The site on this target, a Weeksellaceae protein containing a phage Gp138 N-terminal domain, poses a mixed chemical problem. Aliphatic and aromatic side chains are spread across helices, strands and loops, with charged groups among them, so a binder has to cover greasy surface without stranding polar atoms away from water.

Target sequence: MDKYAQLAWNIKEIAARDPRFKNAFKLPINGIVKDVENDTCTVEIRKDFEVSGIKLKSTANKEDNLLVIPKIGSKVTLMSLDGSVDNLCVIKVDAAEKLIFNENGLNIEIDSTDGKVKIKNDNASLFDLLQDLTNLLKQLKVYTAVGPSGTPLPDSIISIEKFEKDFKMLLK

The starting design is a 66-residue minibinder that meets the site with two helices and a loop: RSALNMQIRVLQKYVRLKELAAKIEAGKGSKETEEEAERIAQEIYELMEDFADNLEDYSFSPSEAD

Structure prediction before any mutation:
């Protein structure tokens, strides 16, 4: 580690661990979101002062189980939970663009950019299940007194297609 | 004396120090780059010592950034 990387490390350690500074660098910092980069963001804290790599994850471990994506231009509240100066995470968003949950193969996404919700796991998605159901209904045949029926009548097909249009406006 | 403004001043200088340290490690630094890094590190220490020495004089009330 070169001299200046060691200086930065020493400052980080003093801020986090020196008894004289205990918790002094853990104040909440407000700022404006300037960009989002997967599970981090860039926040303008003061005029002409931006910090990148600010953590968006709501869970404590390295696996991303809950993620809130703030809207660009909205206010967020940041904190360095360990007091190490620049180890910042978002603790509150004023406006969310997207919510993402991932756990044990279950994925839920609430997305304001297209107004749609995704619900899926490793085996199925809600969108695909409803699509499969509408296709099944359009092709449904039953036995009658004179043999197998044809496909559903045209007004039933129109109703099924309206349902299909409607769920595709909500789900993805 | 605002504690939040003090924290942000340290953060701003710390971010700059890390940028300079990375530049020097990549072999892109100059003598001026090293002199700036030393000056900024000293400024950070001075800010932190002043804060620690005068902690009871600092307000933790909201500022404009709050």
């Amino acid at each position: 580690m070169d001299k200046y990387a060691q200086l930065a490390w020493n400052i980080k350690e003093i801020a986090a661990r020196d008894p004289r500074f205990k918790n002094a660098f853990k104040l909440p910092i407000n700022g404006i979101v300037k960009d989002v980069e997967n599970d981090t963001c860039t926040v303008e804290i003061r005029k002409d002062f931006e910090v990148s790599g600010i953590k968006l994850k709501s869970t404590a471990n390295k696996e991303d189980n809950l993620l809130v994506i703030p809207k660009i231009g909205s206010k967020v509240t940041l904190m360095s939970l360990d007091g190490s100066v620049d180890n910042l995470c978002v603790i509150k968003v004023d406006a969310a663009e997207k919510l993402i949950f991932n756990e044990n193969g279950l994925n839920i996404e609430i997305d304001s950019t297209d107004g749609k919700v995704k619900i899926k796991n490793d085996n199925a998605s809600l969108f695909d299940l409803l699509q499969d159901l509408t296709n099944l209904l359009k092709q449904l045949k039953v036995y009658t007194a004179v043999g197998p029926s044809g496909t559903p009548l045209p007004d039933s097909i129109i109703s099924i297609e309206k349902f299909e249009k409607d769920f595709k406006m909500l789900l993805k | 004396r605002s504690a939040l403004n003090m924290q942000i001043r340290v953060l701003q200088k710390y971010v700059r120090l890390k940028e300079l340290a990375a530049k020097i490690e990549a072999g892109k630094g100059s003598k001026e780059t090293e002199e700036e890094a030393e000056r900024i590190a000293q400024e950070i220490y001075e800010l932190m010592e002043d804060f620690a020495d005068n902690l009871e004089d600092y307000s933790f009330s909201p500022s404009e950034a709050d």

Each step changes the baseline, meaning the best design so far. All structures and outcomes here are computed predictions, with no experiment behind them.

## Step 1: position 3

With p.Ala3Tyr, the modelled interaction gets much weaker. Ala3, early in helix 1, only grazes target Leu27. Tyrosine lies against target Asn23, Ala24 and Leu27 and hydrogen-bonds to the backbone there, but binder Gln7 loses its bond to the target Phe25 backbone, and binder Ile8 and Val10 lose some packing. The ring probably shifts the helix out of its seat.

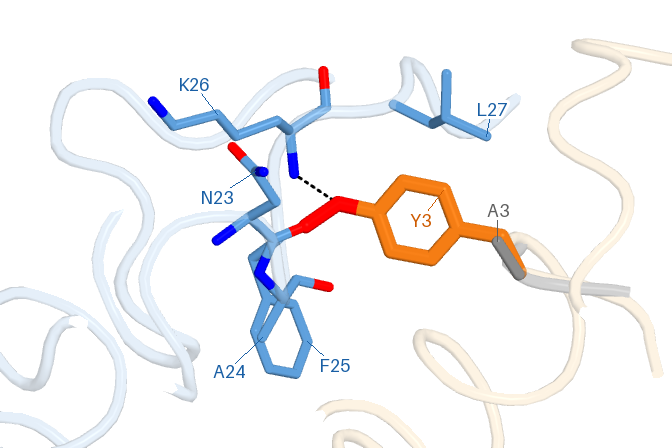
The p.Ala3Tyr change, with the old side chain gray, the new one orange and target Asn23 through Leu27 blue. Each close-up shows one of several predicted models, with close polar atoms joined by dashes; the description keeps to bonds found in a majority of the models.

## Step 2: position 65

The loop change p.Ala65Asp leaves the modelled interaction about the same and is not kept. Alanine just brushes target Arg46, and aspartate finds no lasting partner despite its complementary charge.

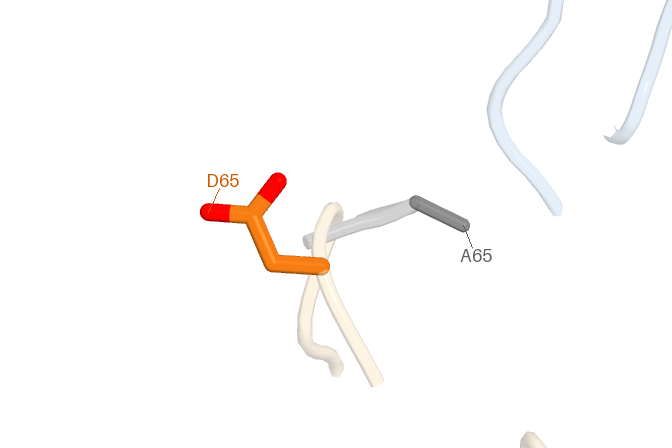
The p.Ala65Asp change, with the old binder overlaid on the new pose and no target residue near enough to draw.

## Step 3: position 8

After p.Ile8Tyr in helix 1, the modelled interaction is weaker. Both side chains rest against target Ile29, Ile45 and Arg46, so the contacts do not explain the loss. A compact aliphatic group may simply fit better.

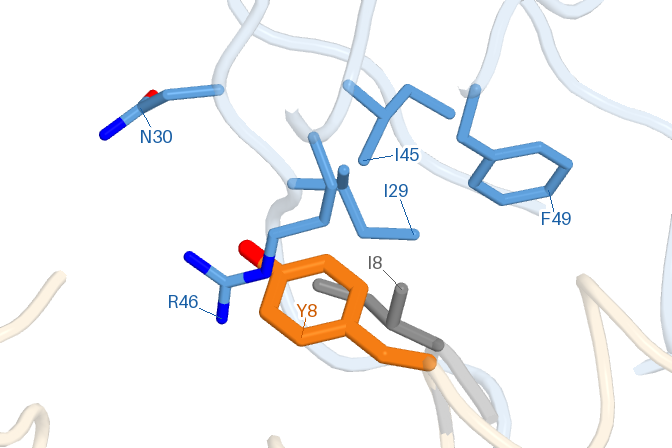
The p.Ile8Tyr change beside target Ile29, Ile45, Arg46 and Phe49.

## Step 4: positions 7 and 44

Together, p.Gln7Tyr and p.Ile44Trp weaken the modelled interaction. Binder Gln7 hydrogen-bonds to the backbone of target Phe25 and Leu27, whereas tyrosine offers only packing. In helix 2, Trp44 keeps isoleucine's contact with target Ile11 and adds Ile14. The lost bonds are a plausible cause, though the two effects cannot be separated.

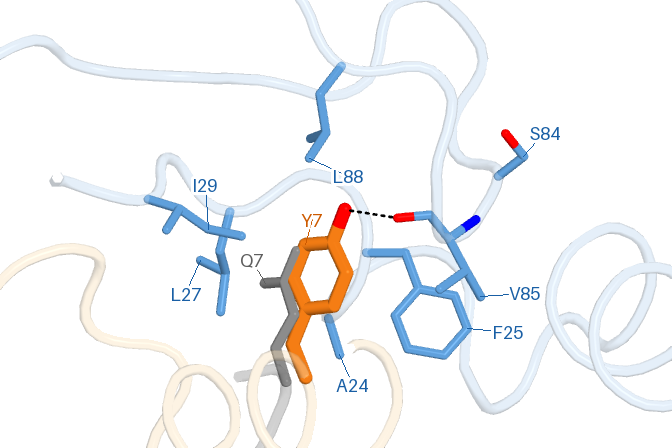
The p.Gln7Tyr change among target Phe25, Leu27, Ile29 and Val85.

## Step 5: position 7

On its own, p.Gln7Phe makes the modelled interaction much weaker. The variant cannot be placed reliably on the target, so its contacts are unknown. A phenyl ring cannot reproduce glutamine's hydrogen bonds, which suggests that they help to position the binder.

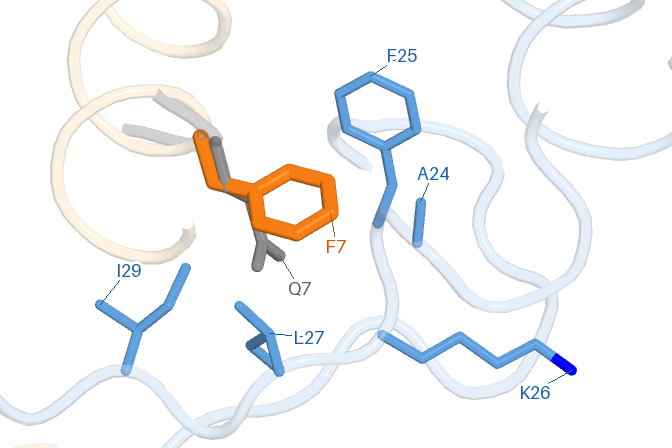
The p.Gln7Phe variant superimposed on the earlier pose, near target Phe25, Leu27 and Ile29.

## Step 6: positions 45 and 63

With p.Tyr45Phe and p.Ser63Thr, the modelled interaction gets stronger, and both enter the baseline. In helix 2, Tyr45 touches target Ile11, while Phe45 also reaches Leu7. Binder Leu55 and Phe60 gain contacts with target Lys22 and Ala24, respectively. Loop position 63 has no stable contact either way, so removing a hydroxyl beside aliphatic surface is the likelier explanation, but neither change is tested alone.

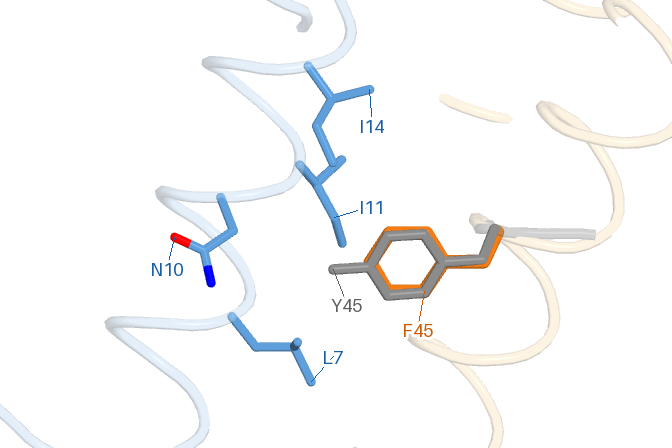
The p.Tyr45Phe change facing target Leu7, Asn10, Ile11 and Ile14.

## Step 7: position 21

The change p.Ala21Asn greatly weakens the modelled interaction. Ala21 in helix 1 sits against target Tyr4, and asparagine loses that contact. Binder Gln7 and Tyr14 also lose bonds to the backbone of target Phe25 and Ala8. A larger, polar group in a close-fitting spot seems to disturb much of the helix.

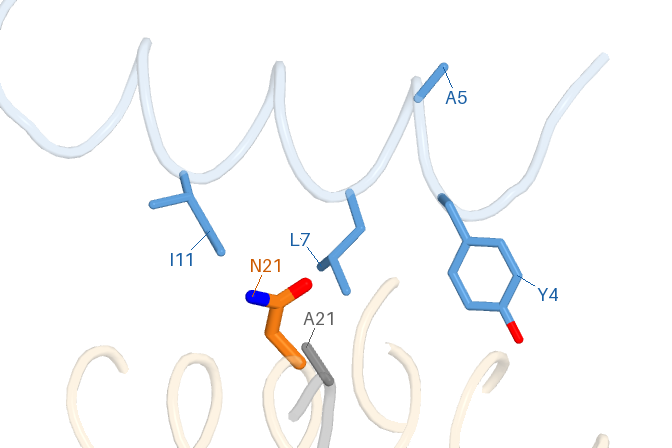
The p.Ala21Asn change near target Tyr4, Ala5, Leu7 and Ile11.

## Step 8: position 6

Following p.Met6Phe in helix 1, the modelled interaction is stronger, and the change joins the baseline. Methionine meets only target Phe25, while phenylalanine nestles against target Phe21, Ala24 and Phe25. Binder Gln7 also gains contact with target Ala24. A rigid ring probably suits this aromatic patch better than a flexible chain does.

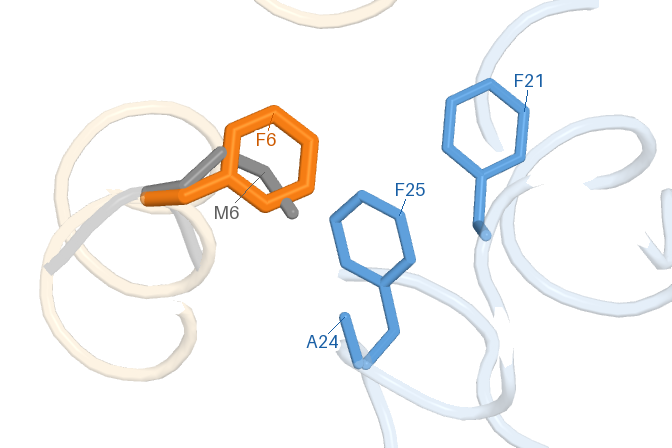
The p.Met6Phe change with target Phe21, Ala24 and Phe25.

## Step 9: positions 45 and 65

Combining p.Phe45Asn with p.Ala65Leu gives a weaker modelled interaction. Asn45 gives up target Leu7 and scarcely reaches Ile11, and binder Phe6 loses target Phe21. Position 65 stays unengaged, so the likely cost is a short polar group facing hydrophobic surface.

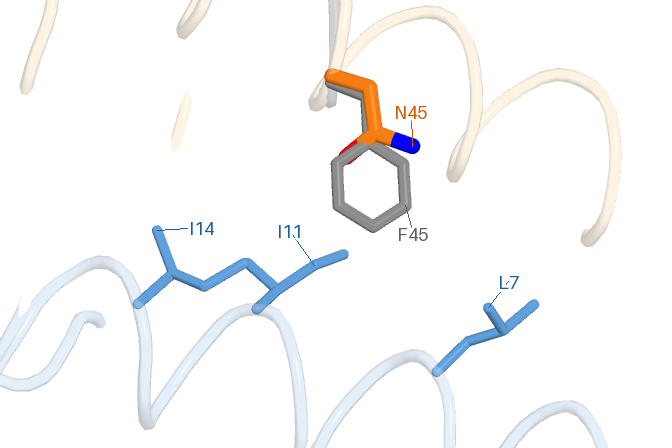
The p.Phe45Asn change opposite target Leu7, Ile11 and Ile14.

## Step 10: position 57

With p.Asp57Glu, the modelled interaction is essentially unchanged, and the baseline stands. Neither acid holds a target contact from this helix 2 position. Elsewhere, binder Glu25 slips off target Asp2 at no evident cost.

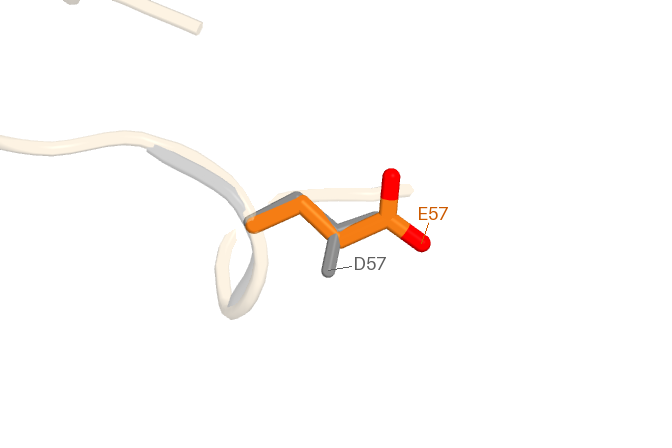
The p.Asp57Glu change, with no target residue within drawing range.

## Step 11: position 48

The helix 2 change p.Met48Arg leaves the modelled interaction far weaker. Methionine fills the space among target Ile14, Ala15, Phe21 and Phe25. Arginine retains only Phe21, and although it forms a salt bridge with target Asp18, it also approaches the like-charged target Arg20. Binder Phe6 and Gln7 lose contacts too. The ion pair apparently cannot repay the disrupted hydrophobic cluster.

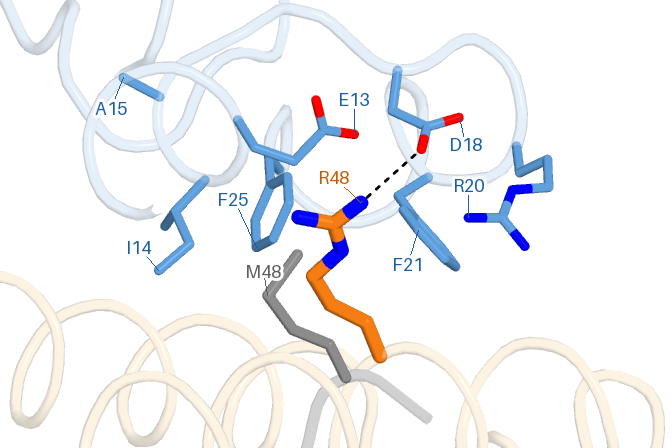
The p.Met48Arg change amid target Ile14, Asp18, Arg20, Phe21 and Phe25.

## Step 12: positions 34 and 37

When p.Glu34Phe and p.Ala37Leu are made in helix 2, the modelled interaction gets weaker. Both positions touch target Tyr4 before and after, so the added bulk finds no new partner. Binder Glu38 stops packing against that ring and binder Phe6 loses target Phe21, possibly because crowding shifts the fit.

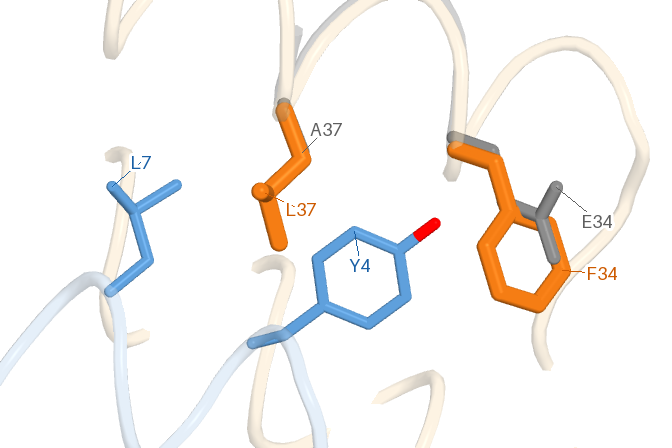
The p.Glu34Phe and p.Ala37Leu changes beside target Tyr4 and Leu7.

## Step 13: positions 25 and 49

The pair p.Glu25Gly and p.Glu49Ala makes little difference to the modelled interaction and is not adopted. Glu25 rests against target Asp2, and glycine substitutes a backbone hydrogen bond. Glu49, salt-bridged to target Arg20 in the starting model, hardly reaches it in this baseline, so alanine has little to lose.

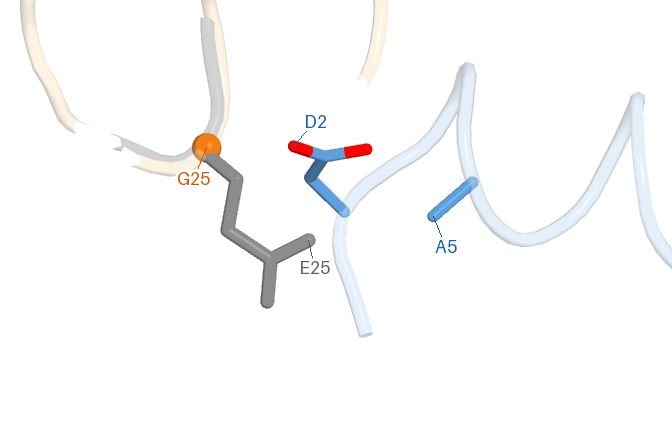
The p.Glu25Gly change next to target Asp2 and Ala5.

## Step 14: positions 41 and 51

With p.Ala41Glu and p.Phe51Val in helix 2, the modelled interaction becomes much weaker. Phe51 covers target Phe21 and Ala24, and valine holds neither. Glu41 presses against target Leu7, which alanine only skims, while binder Phe45 loses that leucine. Both the missing ring and a charge on nonpolar surface may contribute.

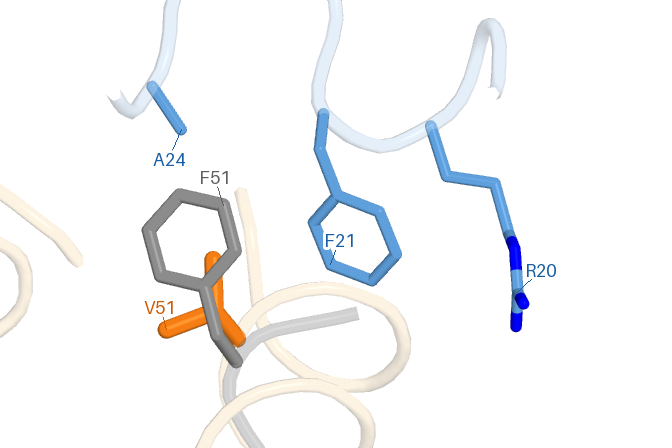
The p.Phe51Val change near target Arg20, Phe21 and Ala24.

## Step 15: positions 12 and 51

Pairing p.Gln12Met with p.Phe51Val weakens the modelled interaction. Met12 in helix 1 lies against target Phe49 just as glutamine does, while Val51 loses target Ala24 and keeps only a glancing contact with Phe21. Both valine variants fall short, which points to a role for the ring, although it is never changed alone.

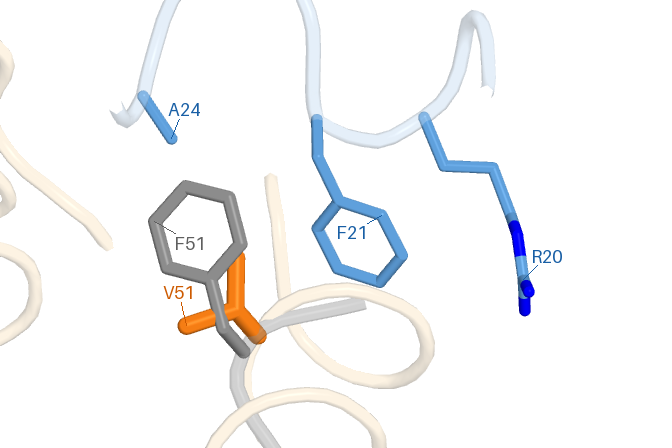
The p.Phe51Val change with target Arg20, Phe21 and Ala24.

## Step 16: positions 3 and 60

After p.Ala3Ser and p.Phe60Arg, the modelled interaction holds roughly level, and the baseline is retained. Serine, like alanine, makes only marginal contact. Loop residue Phe60 leans on target Lys22, Ala24 and Leu27, and arginine lets go of them, suggesting that this packing matters less than its extent implies.

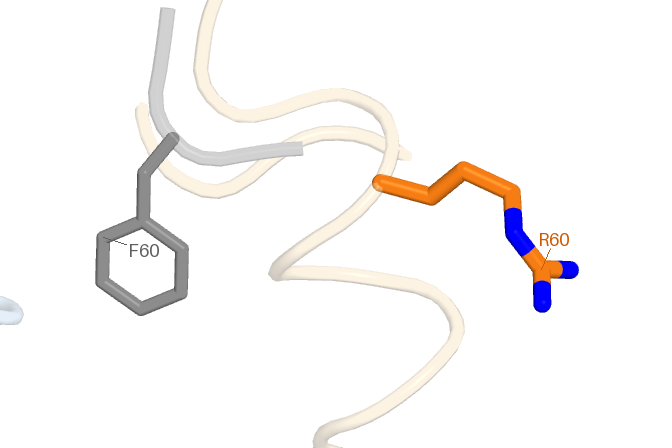
The p.Phe60Arg change, with the old binder overlaid on the new pose and no target residue close enough to show.

## Step 17: positions 7 and 37

The changes p.Gln7Glu and p.Ala37Leu yield a weaker modelled interaction. Glutamate packs much as glutamine does but loses the bonds to the target Phe25 and Leu27 backbone, plausibly because a carboxylate cannot donate hydrogen bonds. Leu37 stays on target Tyr4 while binder Ala21 loses it, so either change could be responsible.

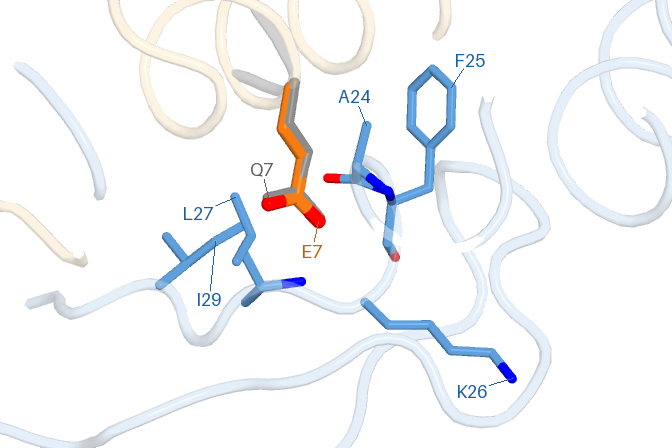
The p.Gln7Glu change alongside target Ala24 through Leu27 and Ile29.

## Step 18: position 65

Repeated on the current baseline, p.Ala65Asp again has no appreciable effect on the modelled interaction and is not carried forward. Neither side chain engages the target consistently.

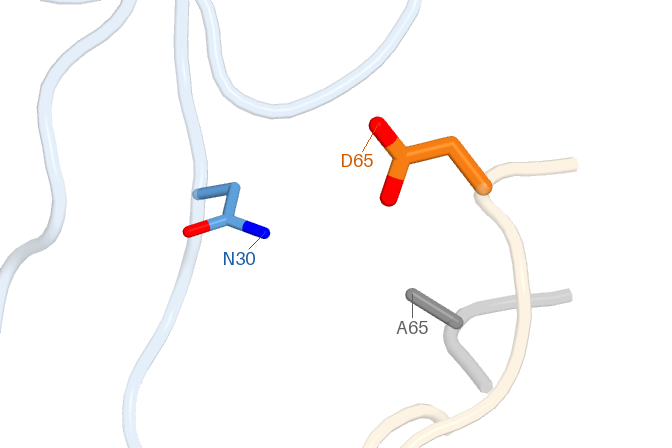
The p.Ala65Asp change near target Asn30, with the old binder overlaid on the new pose.

## Step 19: positions 37 and 38

With p.Ala37Leu and p.Glu38Pro, the modelled interaction gets weaker. Glu38 forms a salt bridge with target Lys3, and both hydrogen-bonds to and lies against target Tyr4. Proline loses all of this and may distort helix 2. Leu37 keeps touching target Tyr4 while binder Ala21 again loses it, so the cause may be shared.

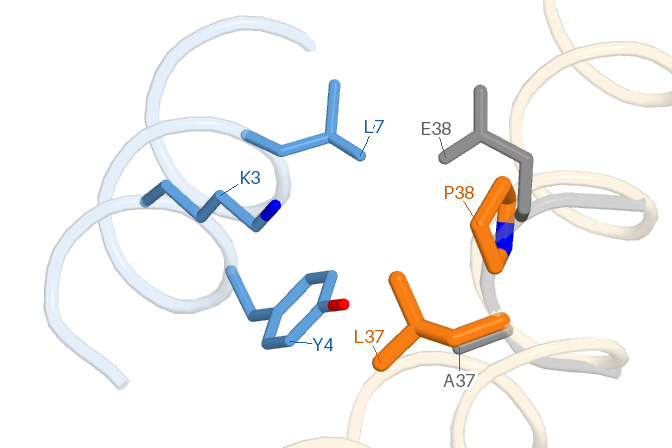
The p.Ala37Leu and p.Glu38Pro changes beside target Lys3, Tyr4 and Leu7.

## The resulting design

The best design overall is the baseline from step 8, carrying p.Met6Phe, p.Tyr45Phe and p.Ser63Thr. Its modelled interaction is stronger than the starting design's, and its interface is predicted with confidence.

Final sequence: RSALNFQIRVLQKYVRLKELAAKIEAGKGSKETEEEAERIAQEIFELMEDFADNLEDYSFSPTEAD

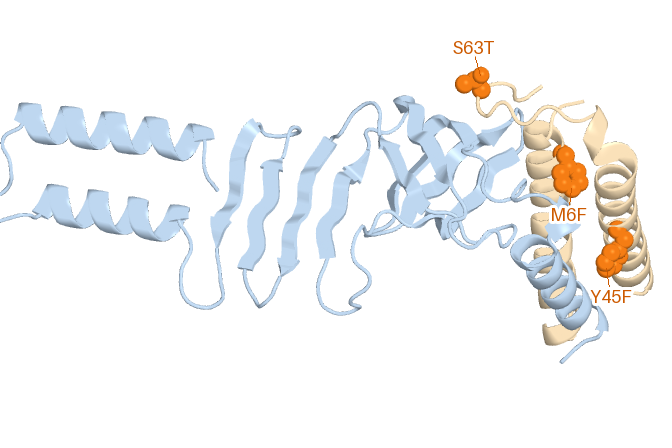
The final complex, with the target pale blue, the binder pale orange and side chains that differ from the start as orange spheres.

## What the target wants

The predictions favor hydrophobic cover around target Phe21, Ala24 and Phe25, supplied by phenylalanine at binder position 6, methionine at 48 and probably phenylalanine at 51. A nonpolar ring at binder position 45 appears to suit target Leu7 and Ile11, and isoleucine is preferred to tyrosine at binder position 8. Within this greasy interface, the models favor glutamine at binder position 7, whose amide bonds to the target backbone.

Around target Tyr4, they favor small side chains at binder position 21 and probably 37, where every variant with leucine is predicted to be weaker, though always with a second change. Binder Glu38 supplies a matching charge for target Lys3. Binder Val10, Leu11, Tyr14 and Lys18 engage the target's Val85 and Asp86 region, but no step tests them.

Binder positions 25, 49, 57, 60 and 65 look tolerant. The predictions argue against a bulky ring at position 3, losing the amide at 7, and polar or charged replacements at 21, 48 and probably 45. A new contact is a poor trade when it disturbs the backbone hydrogen bonds or hydrophobic packing already in place.